# Side-chain replacements in a nanobody against a Carnobacteriaceae protein

A binder at this site must cover exposed hydrophobic side chains while accommodating the acidic and basic residues around them, which are costly to strip of water without a polar partner. The surface, formed by helices, strands and a loop, belongs to a putative amino acid metabolism protein from Carnobacteriaceae. All structures and binding outcomes here are computed predictions, and none comes from an assay.

Target sequence: MALLQKDHLDGANDWYRMNPSAKKYALRDNGFEETKNGNFQFSRDLEIGKPTSPKLKITISSDLKSLKMSAVTANGLRSVNLYKNDKTAEAREKAEYLLSDFVESNIVEKAND

Starting nanobody: QVQLVESGGGLVQAGGSLRLSCAASGFTISKAILAWYRQAPGKEREWVAAISSSGSFIKYADSVKGRFTISRDNAKNTVYLQMNSLKPEDTAVYYCYVFRRRDYWGQGTQVTVSA

The two are predicted to dock like this:
Amino acid sequence: MALLQKDHLDGANDWYRMNPSAKKYALRDNGFEETKNGNFQFSRDLEIGKPTSPKLKITISSDLKSLKMSAVTANGLRSVNLYKNDKTAEAREKAEYLLSDFVESNIVEKAND
Amino acid sequence: QVQLVESGGGLVQAGGSLRLSCAASGFTISKAILAWYRQAPGKEREWVAAISSSGSFIKYADSVKGRFTISRDNAKNTVYLQMNSLKPEDTAVYYCYVFRRRDYWGQGTQVTVSA
Repeated sequence: MALLQKDHLDGANDWYRMNPSAKKYALRDNGFEETKNGNFQFSRDLEIGKPTSPKLKITISSDLKSLKMSAVTANGLRSVNLYKNDKTAEAREKAEYLLSDFVESNIVEKAND
Repeated sequence: QVQLVESGGGLVQAGGSLRLSCAASGFTISKAILAWYRQAPGKEREWVAAISSSGSFIKYADSVKGRFTISRDNAKNTVYLQMNSLKPEDTAVYYCYVFRRRDYWGQGTQVTVSA
């Protein structure tokens, strides 16, 4: 997965970059798990009450300076555009909550410049 | 920290009603996605109802549609489940659930519906 200086979800207007104050312990407290390569991964189902749902996936580099985010199908094989129509409104709302919480926790910040 | 406390469970005869409450602390529910789940003995926990932060969607499992109503009172920081026309198969422990950074669960309240 290519890690970037900033990224956004397909169809979203908001872009995000790593908050310079981010710490590894904050990532762990916010549901990220460290990989063998020292990167951090987050994966969360975005719809309630379904055995399969879109997932929000975020990968953060080990140096905490780059990231990649995507909404994907349950099997992870295809991107999902959460902003295309109202069929994904629940998933969109949960993804926006997660990103807003990550901003409030000083993990990421908006990068719309 | 986030805490969820359910109440309002009990024993009721089939056809009766109960109102479950879930009091939240450690966060404001006005921006949260809230749900109820239930778990019958020997079964997996199953979703019952969900309500969006904005009220843009309210969803129910097919087994409870038309009988159960989820609602929220943001001033009391509380989510409710009004359960009408109860059936013995509704017998379960009912759990409040909050979606935020991670899953938060209450400790549950028992609902028992006798024939």

Numbering is sequential along each chain and follows no antibody scheme. In the starting model, binder Trp47, Ala50 and Tyr97 gather around the target's loop residue Ile48. CDR1 and CDR2 meet the target helix bearing Glu90, Lys94 and Tyr97, while CDR3 reaches target Arg44 and Asp101.

Headings name replacements in the binder. Each mutant is built on the best design so far, and its replacements are kept only if predicted binding improves.

## Lysine 31 to threonine

Predicted affinity holds level with the starting design after this CDR1 replacement. Lys31 packs against target Tyr97 and hydrogen-bonds to it through the backbone, whereas threonine only grazes the ring. A new backbone hydrogen bond from binder Ser54 to target Glu93 may compensate. The starting design stays.

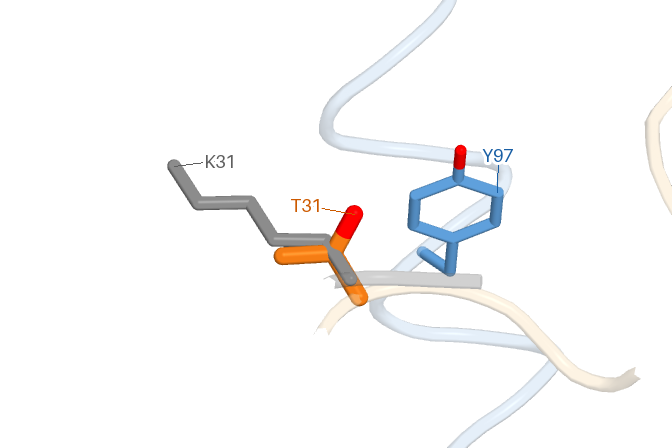
Lysine 31 to threonine beside target Tyr97, with the old side chain gray, the new one orange and target residues blue. Dashes in these pictures mark polar contacts in a single prediction; the description keeps to bonds found in a majority of the models.

## Serine 53 to alanine, serine 56 to aspartate and tyrosine 97 to arginine

This mutant, altered in CDR2 and CDR3, is predicted to bind more strongly than the starting design. Ala53 packs on target Tyr97, where serine only brushed target Glu93. Binder Ser52 gains a hydrogen bond to Glu93, and binder Phe57 extends over target Ala89 and Glu93. These gains may outweigh the like charges now placed together: Asp56 near target Glu93, and Arg97, which gives up tyrosine's packing on target Ile48, near target Arg44. No single replacement can be credited from this mutant, and all three are carried forward.

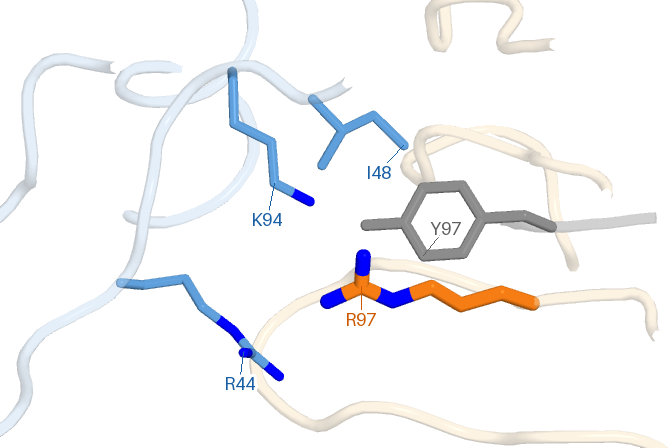
Tyrosine 97 to arginine, with target Arg44, Ile48 and Lys94.

## Alanine 53 to lysine, arginine 101 to proline and arginine 102 to isoleucine

With these CDR2 and CDR3 replacements, affinity probably sinks below that of the best design so far. Lys53 loses alanine's packing on target Tyr97. Pro101 keeps nonpolar contacts but cannot reproduce arginine's salt bridge to target Asp101 or hydrogen bond to target Asn30. Ile102 trades a hydrogen bond to the target Asp29 backbone for packing on Asn30. Any of these losses could contribute.

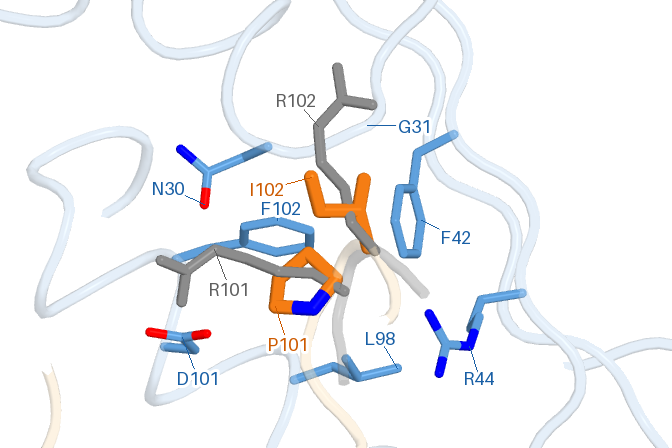
Arginine 101 to proline and arginine 102 to isoleucine, with target Asn30, Phe42, Arg44 and Asp101 among the residues drawn.

## Alanine 53 to serine

With serine restored here, the nanobody likely ranks below the best design so far as a binder. Ser53 makes a backbone hydrogen bond to target Glu93 but lacks alanine's packing on target Tyr97. A methyl group apparently suits that ring better than a hydroxyl does.

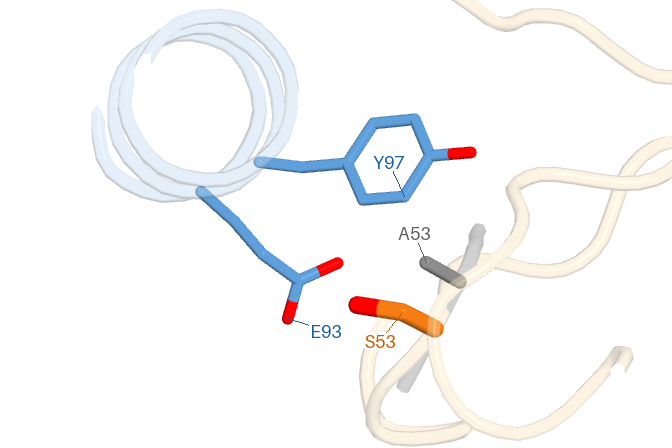
Alanine 53 to serine, with target Glu93 and Tyr97.

## Arginine 102 to glutamine

If this CDR3 replacement is applied, binding is expected to stay flat. Glutamine preserves the hydrogen bond to the target Asp29 backbone, though not the packing on that residue, which suggests that the positive charge is dispensable. The replacement is not kept.

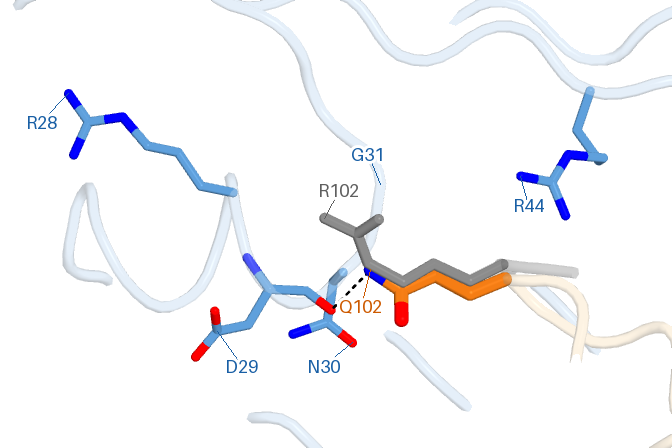
Arginine 102 to glutamine, with target Arg28 through Gly31 and Arg44.

## Alanine 53 to arginine, phenylalanine 57 to tyrosine and arginine 97 to tyrosine

Grafting these onto the best design so far greatly loosens its predicted grip. No reliable pose emerges, so new contacts cannot be read. Two replacements enlarge CDR2 residues that lie against the target helix, and the third removes a CDR3 charge, but their effects cannot be separated here.

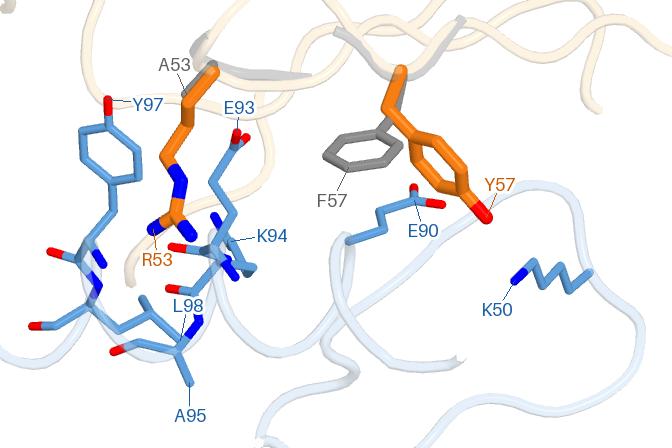
Alanine 53 to arginine and phenylalanine 57 to tyrosine, laid onto the earlier design's pose near target Glu90, Glu93 and Tyr97.

## Alanine 53 to arginine

For this replacement alone, predicted affinity is greatly diminished. Arg53 still packs on target Tyr97, but binder Phe99 loses its backbone hydrogen bond to target Lys94, and binder Arg102 its bond to the target Asp29 backbone. The long side chain may fit only by shifting the wider interface.

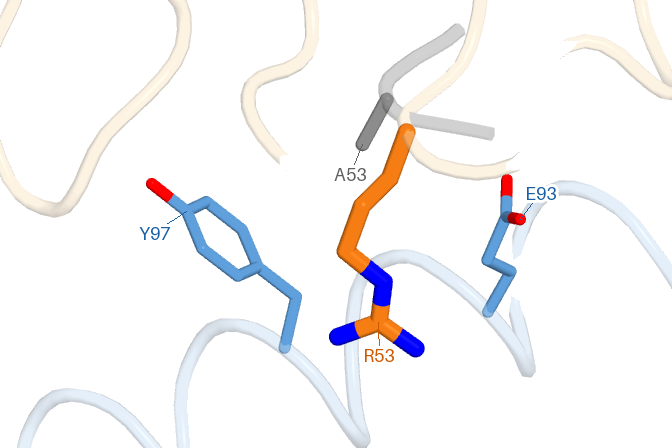
Alanine 53 to arginine, with target Glu93 and Tyr97.

## Lysine 31 to threonine, alanine 32 to serine and phenylalanine 57 to tyrosine

This CDR1 and CDR2 mutant is predicted to bind less strongly than the best design so far. Lys31 by now has a salt bridge to target Glu104 and a hydrogen bond to target Ser100, and threonine makes neither. Position 32 has no stable contact in either form, and Tyr57 packs as phenylalanine does. Binder Arg101 also loses its salt bridge to target Asp101. Weaker charge pairing is a plausible cause, although no replacement is isolated.

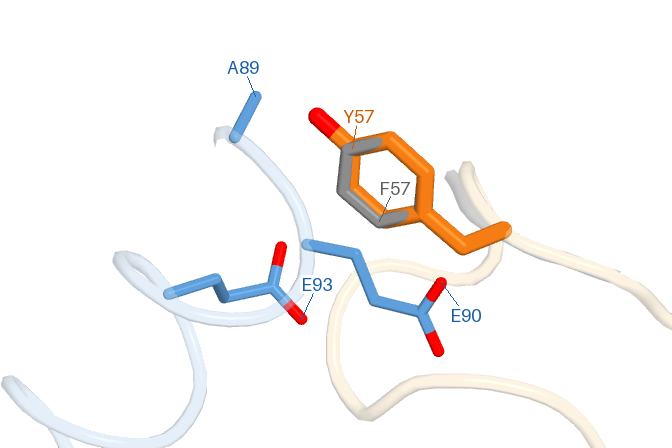
Phenylalanine 57 to tyrosine, with target Ala89, Glu90 and Glu93.

## Arginine 100 to tyrosine

This CDR3 mutant's affinity probably rises above that of the best design so far. Arginine's salt bridge to target Asp101 goes, while the backbone hydrogen bond to target Arg44 remains. Tyrosine packs on target Tyr97, Leu98 and Asp101 and hydrogen-bonds to the backbone of that Tyr97. Covering this partly hydrophobic helix face seems worth more than the ion pair, and Tyr100 is carried forward.

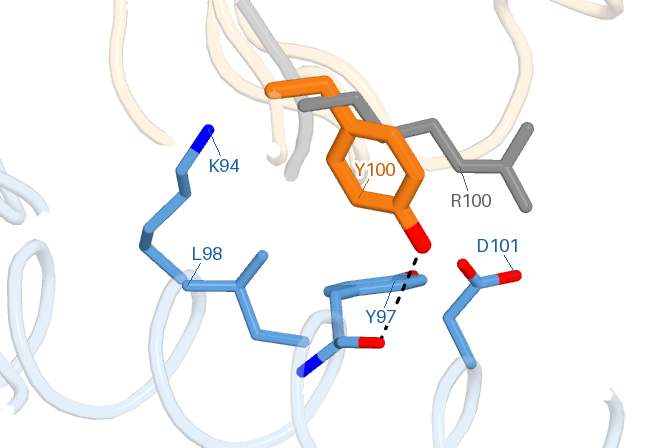
Arginine 100 to tyrosine, with target Lys94, Tyr97, Leu98 and Asp101.

## Isoleucine 33 to methionine, phenylalanine 57 to valine and tyrosine 100 to phenylalanine

With one replacement in each CDR, the binder likely ranks below the best design so far. Met33 keeps target Ile48 but exchanges target Lys94 for Glu90. The smaller Val57 reaches Glu90 but loses target Ala89 and Glu93. Phe100 retains the ring packing without tyrosine's hydrogen bonds. The cost may be spread among them.

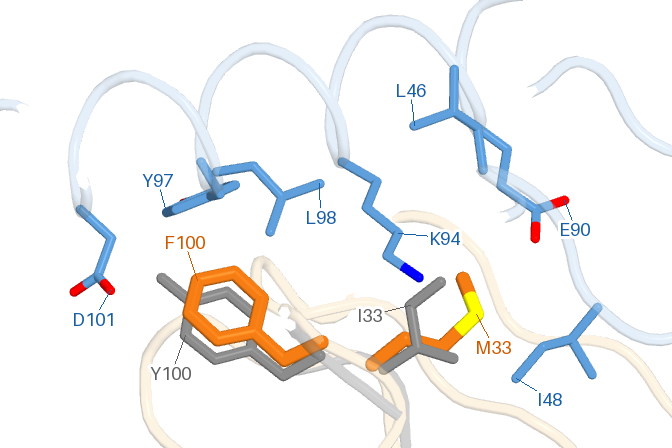
Tyrosine 100 to phenylalanine and isoleucine 33 to methionine, with target Ile48, Glu90, Lys94 and Tyr97 among the residues drawn.

## Phenylalanine 57 to tyrosine, arginine 97 to tyrosine and tyrosine 100 to glycine

If these are applied together, predicted binding drops sharply. The new tyrosines at 57 and 97 hydrogen-bond to target Glu90 and Arg44, respectively. Gly100, however, keeps only its backbone bond to Arg44, and binder Lys31 loses its salt bridges to target Asp101 and Glu104. The added hydrogen bonds apparently cannot offset the combined losses.

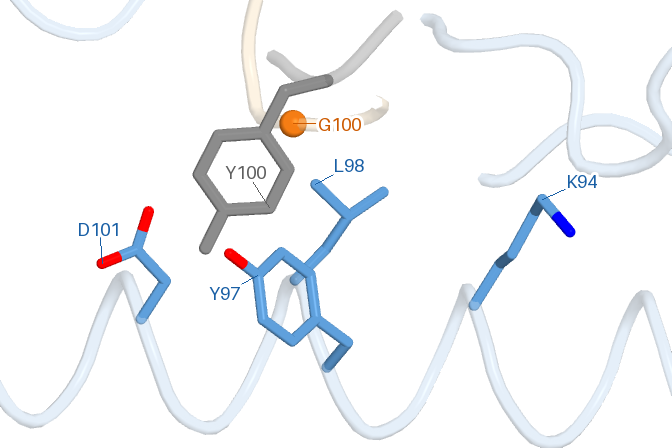
Tyrosine 100 to glycine, with target Lys94, Tyr97, Leu98 and Asp101.

## Tyrosine 100 to glutamate, arginine 102 to glutamine and aspartate 103 to tryptophan

Grafting these into CDR3 greatly weakens the modelled grip, and no dependable pose results. Glu100 would replace a well-packed ring with a negative charge beside target Asp101, a plausible penalty. Gln102 alone is neutral in an earlier design and Asp103 has no steady contact to lose, but a cost from the bulky tryptophan cannot be excluded.

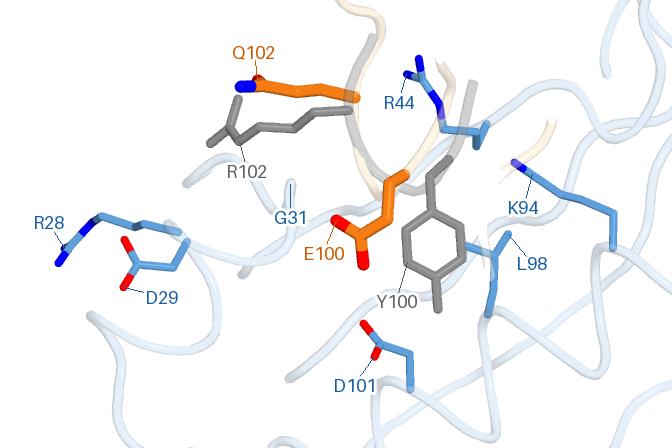
Tyrosine 100 to glutamate and arginine 102 to glutamine, laid onto the earlier design's pose near target Arg28, Arg44, Leu98 and Asp101.

## Phenylalanine 99 to isoleucine

Predicted affinity falls far below that of the best design so far with this CDR3 replacement. Phe99 packs on target Arg44, Asp45, Ile48 and Lys94, whereas isoleucine reaches only Ile48. A broad ring seems to span the space between strand, loop and helix in a way that a short, branched side chain cannot.

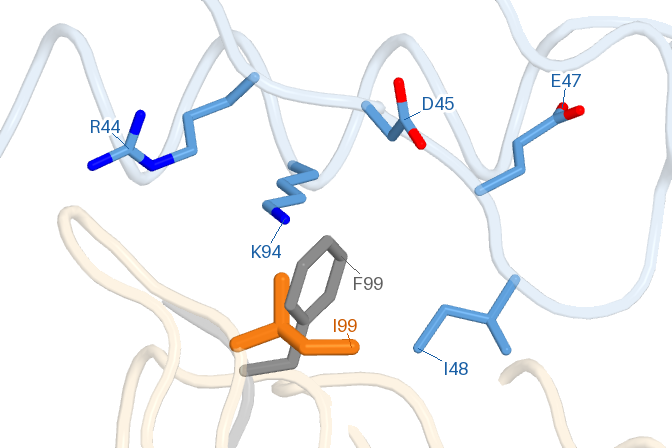
Phenylalanine 99 to isoleucine, with target Arg44, Asp45, Glu47, Ile48 and Lys94.

## Alanine 35 to valine

This CDR1 mutant is predicted to bind much less strongly. Valine packs on target Ile48, which alanine only skims, but binder Ile33 loses its own contact with Ile48. Binder Lys31 and Ser54 also lose polar links to target Asp101 and Glu93, respectively. The extra bulk may crowd Ile48 and change how the nanobody sits.

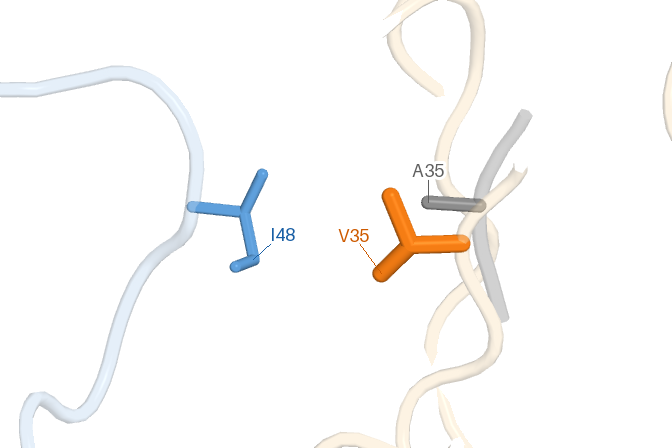
Alanine 35 to valine, with target Ile48.

## Arginine 102 to aspartate

With this charge reversal in CDR3, affinity probably exceeds that of the best design so far. Arg102 hydrogen-bonds to the target Arg28 backbone and packs on target Gly31, while aspartate makes no lasting contact. Binder Arg101 gains packing on target Leu98, but the contacts do not clearly explain the result. Since neutral glutamine brings no gain earlier, a negative charge may help near target Arg28 and Arg44. Asp102 is carried forward.

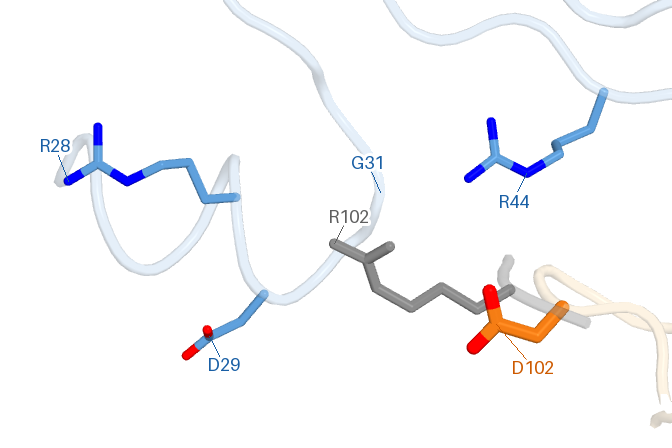
Arginine 102 to aspartate, with target Arg28, Asp29, Gly31 and Arg44.

## Alanine 35 to arginine, phenylalanine 99 to leucine and tyrosine 100 to serine

With these replacements, the binder likely ranks far below the best design so far, and the model cannot place it with confidence. Arg35 would put bulk and charge against hydrophobic target Ile48, while Leu99 and Ser100 remove both aromatic rings from the center of CDR3. Each could be disruptive.

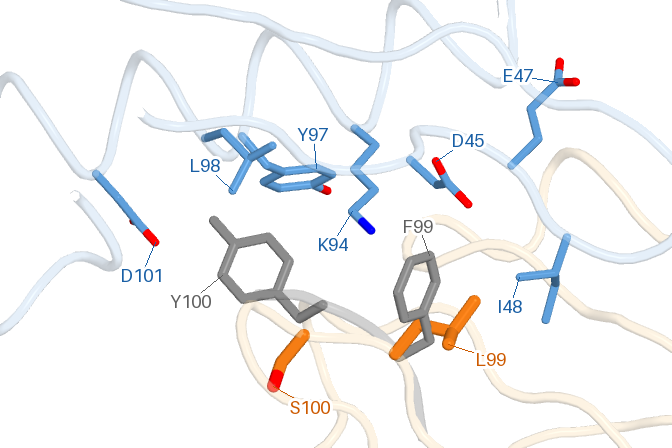
Tyrosine 100 to serine and phenylalanine 99 to leucine, laid onto the earlier design's pose near target Asp45, Ile48, Tyr97 and Leu98.

## Arginine 101 to glycine

If this CDR3 side chain is removed, binding is expected to fall steeply, and no trustworthy pose remains. Arg101 pairs with target Asp101, hydrogen-bonds to target Asn30 and packs on target Phe42 and Leu98. Glycine can supply none of these side-chain contacts and may also leave the loop more flexible.

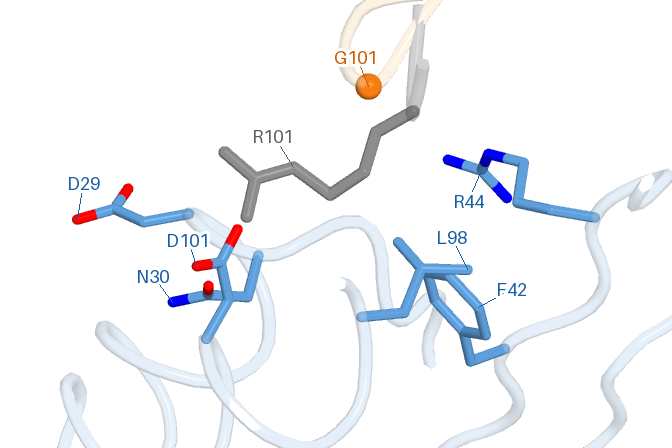
Arginine 101 to glycine, laid onto the earlier design's pose near target Asn30, Phe42, Leu98 and Asp101.

## Arginine 97 to tyrosine

Grafting the original tyrosine back into CDR3 greatly loosens the predicted grip. It packs on target Ile48, which arginine scarcely reaches. However, binder Tyr100 loses its packing and hydrogen bond with target Tyr97, and binder Arg101 loses contact with target Leu98. Arg97 may therefore help indirectly, by letting the rest of CDR3 settle against the helix.

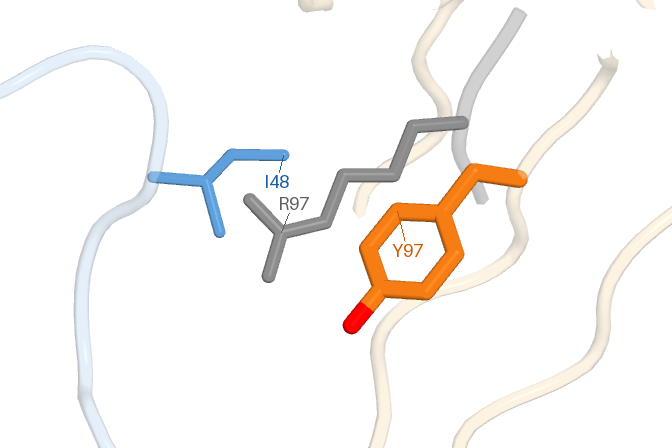
Arginine 97 to tyrosine, with target Ile48.

## Alanine 53 to tryptophan

Predicted affinity is greatly reduced by this CDR2 replacement, with no credible pose. Ala53 packs on target Tyr97 while its backbone hydrogen-bonds to target Glu93. An indole ring probably cannot fit so close to the helix, consistent with the poor result for arginine.

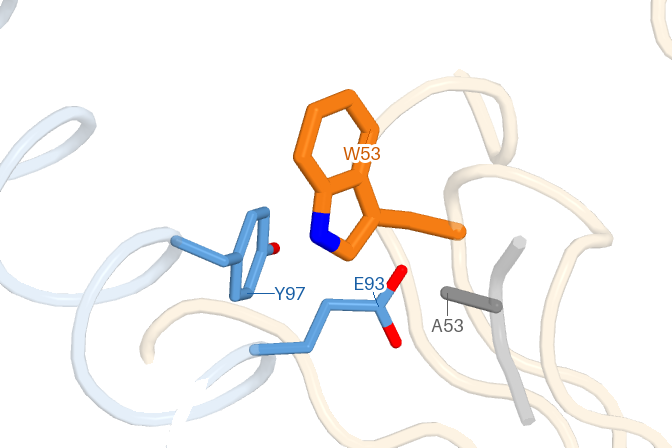
Alanine 53 to tryptophan, with target Glu93 and Tyr97.

## The resulting design

The best design overall carries serine 53 to alanine, serine 56 to aspartate, tyrosine 97 to arginine, arginine 100 to tyrosine and arginine 102 to aspartate. It is predicted to bind far better than the starting nanobody, and its interface is modelled with confidence.

Final sequence: QVQLVESGGGLVQAGGSLRLSCAASGFTISKAILAWYRQAPGKEREWVAAISASGDFIKYADSVKGRFTISRDNAKNTVYLQMNSLKPEDTAVYYCRVFYRDDYWGQGTQVTVSA

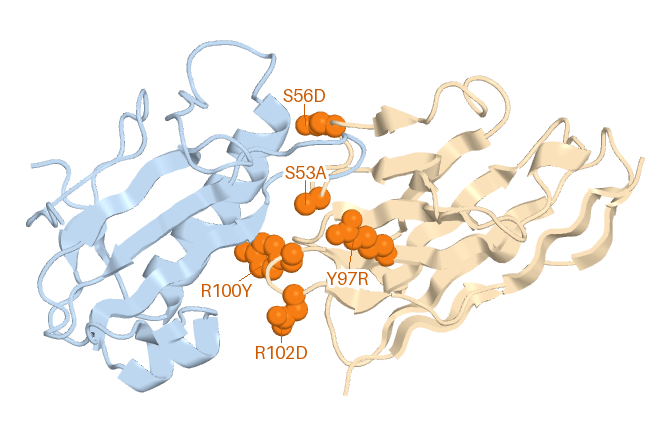
The final complex, with the target pale blue, the binder pale orange and side chains that differ from the start as orange spheres.

## What the predictions favor at this site

The predictions favor a binder anchored through CDR3. Position 99 calls for an aromatic ring against target Asp45 and Ile48, and position 100 for a tyrosine that both covers and hydrogen-bonds to the helix around target Tyr97, Leu98 and Asp101. Position 101 suits an arginine that packs on target Phe42 and pairs with target Asp101. Arginine is preferred over tyrosine at 97, and aspartate over arginine at 102, although neither makes much direct contact.

Binder positions 35 and 53 favor alanine, against target Ile48 and Tyr97 respectively. Around them, binder Lys31 pairs with target Asp101 and Glu104, Lys59 pairs with target Glu90, Ser52 and Ser54 hydrogen-bond to target Glu93, and Phe57 lies along the helix. These surrounding roles rest mainly on modelled contacts, and the value of binder Asp56 is never tested alone.

The predictions argue against bulk at binder positions 35 and 53, loss of the rings at 99 and 100, and removal of the side chain at 101. They also disfavor extra packing on target Ile48 when it comes at the expense of contacts along the helix.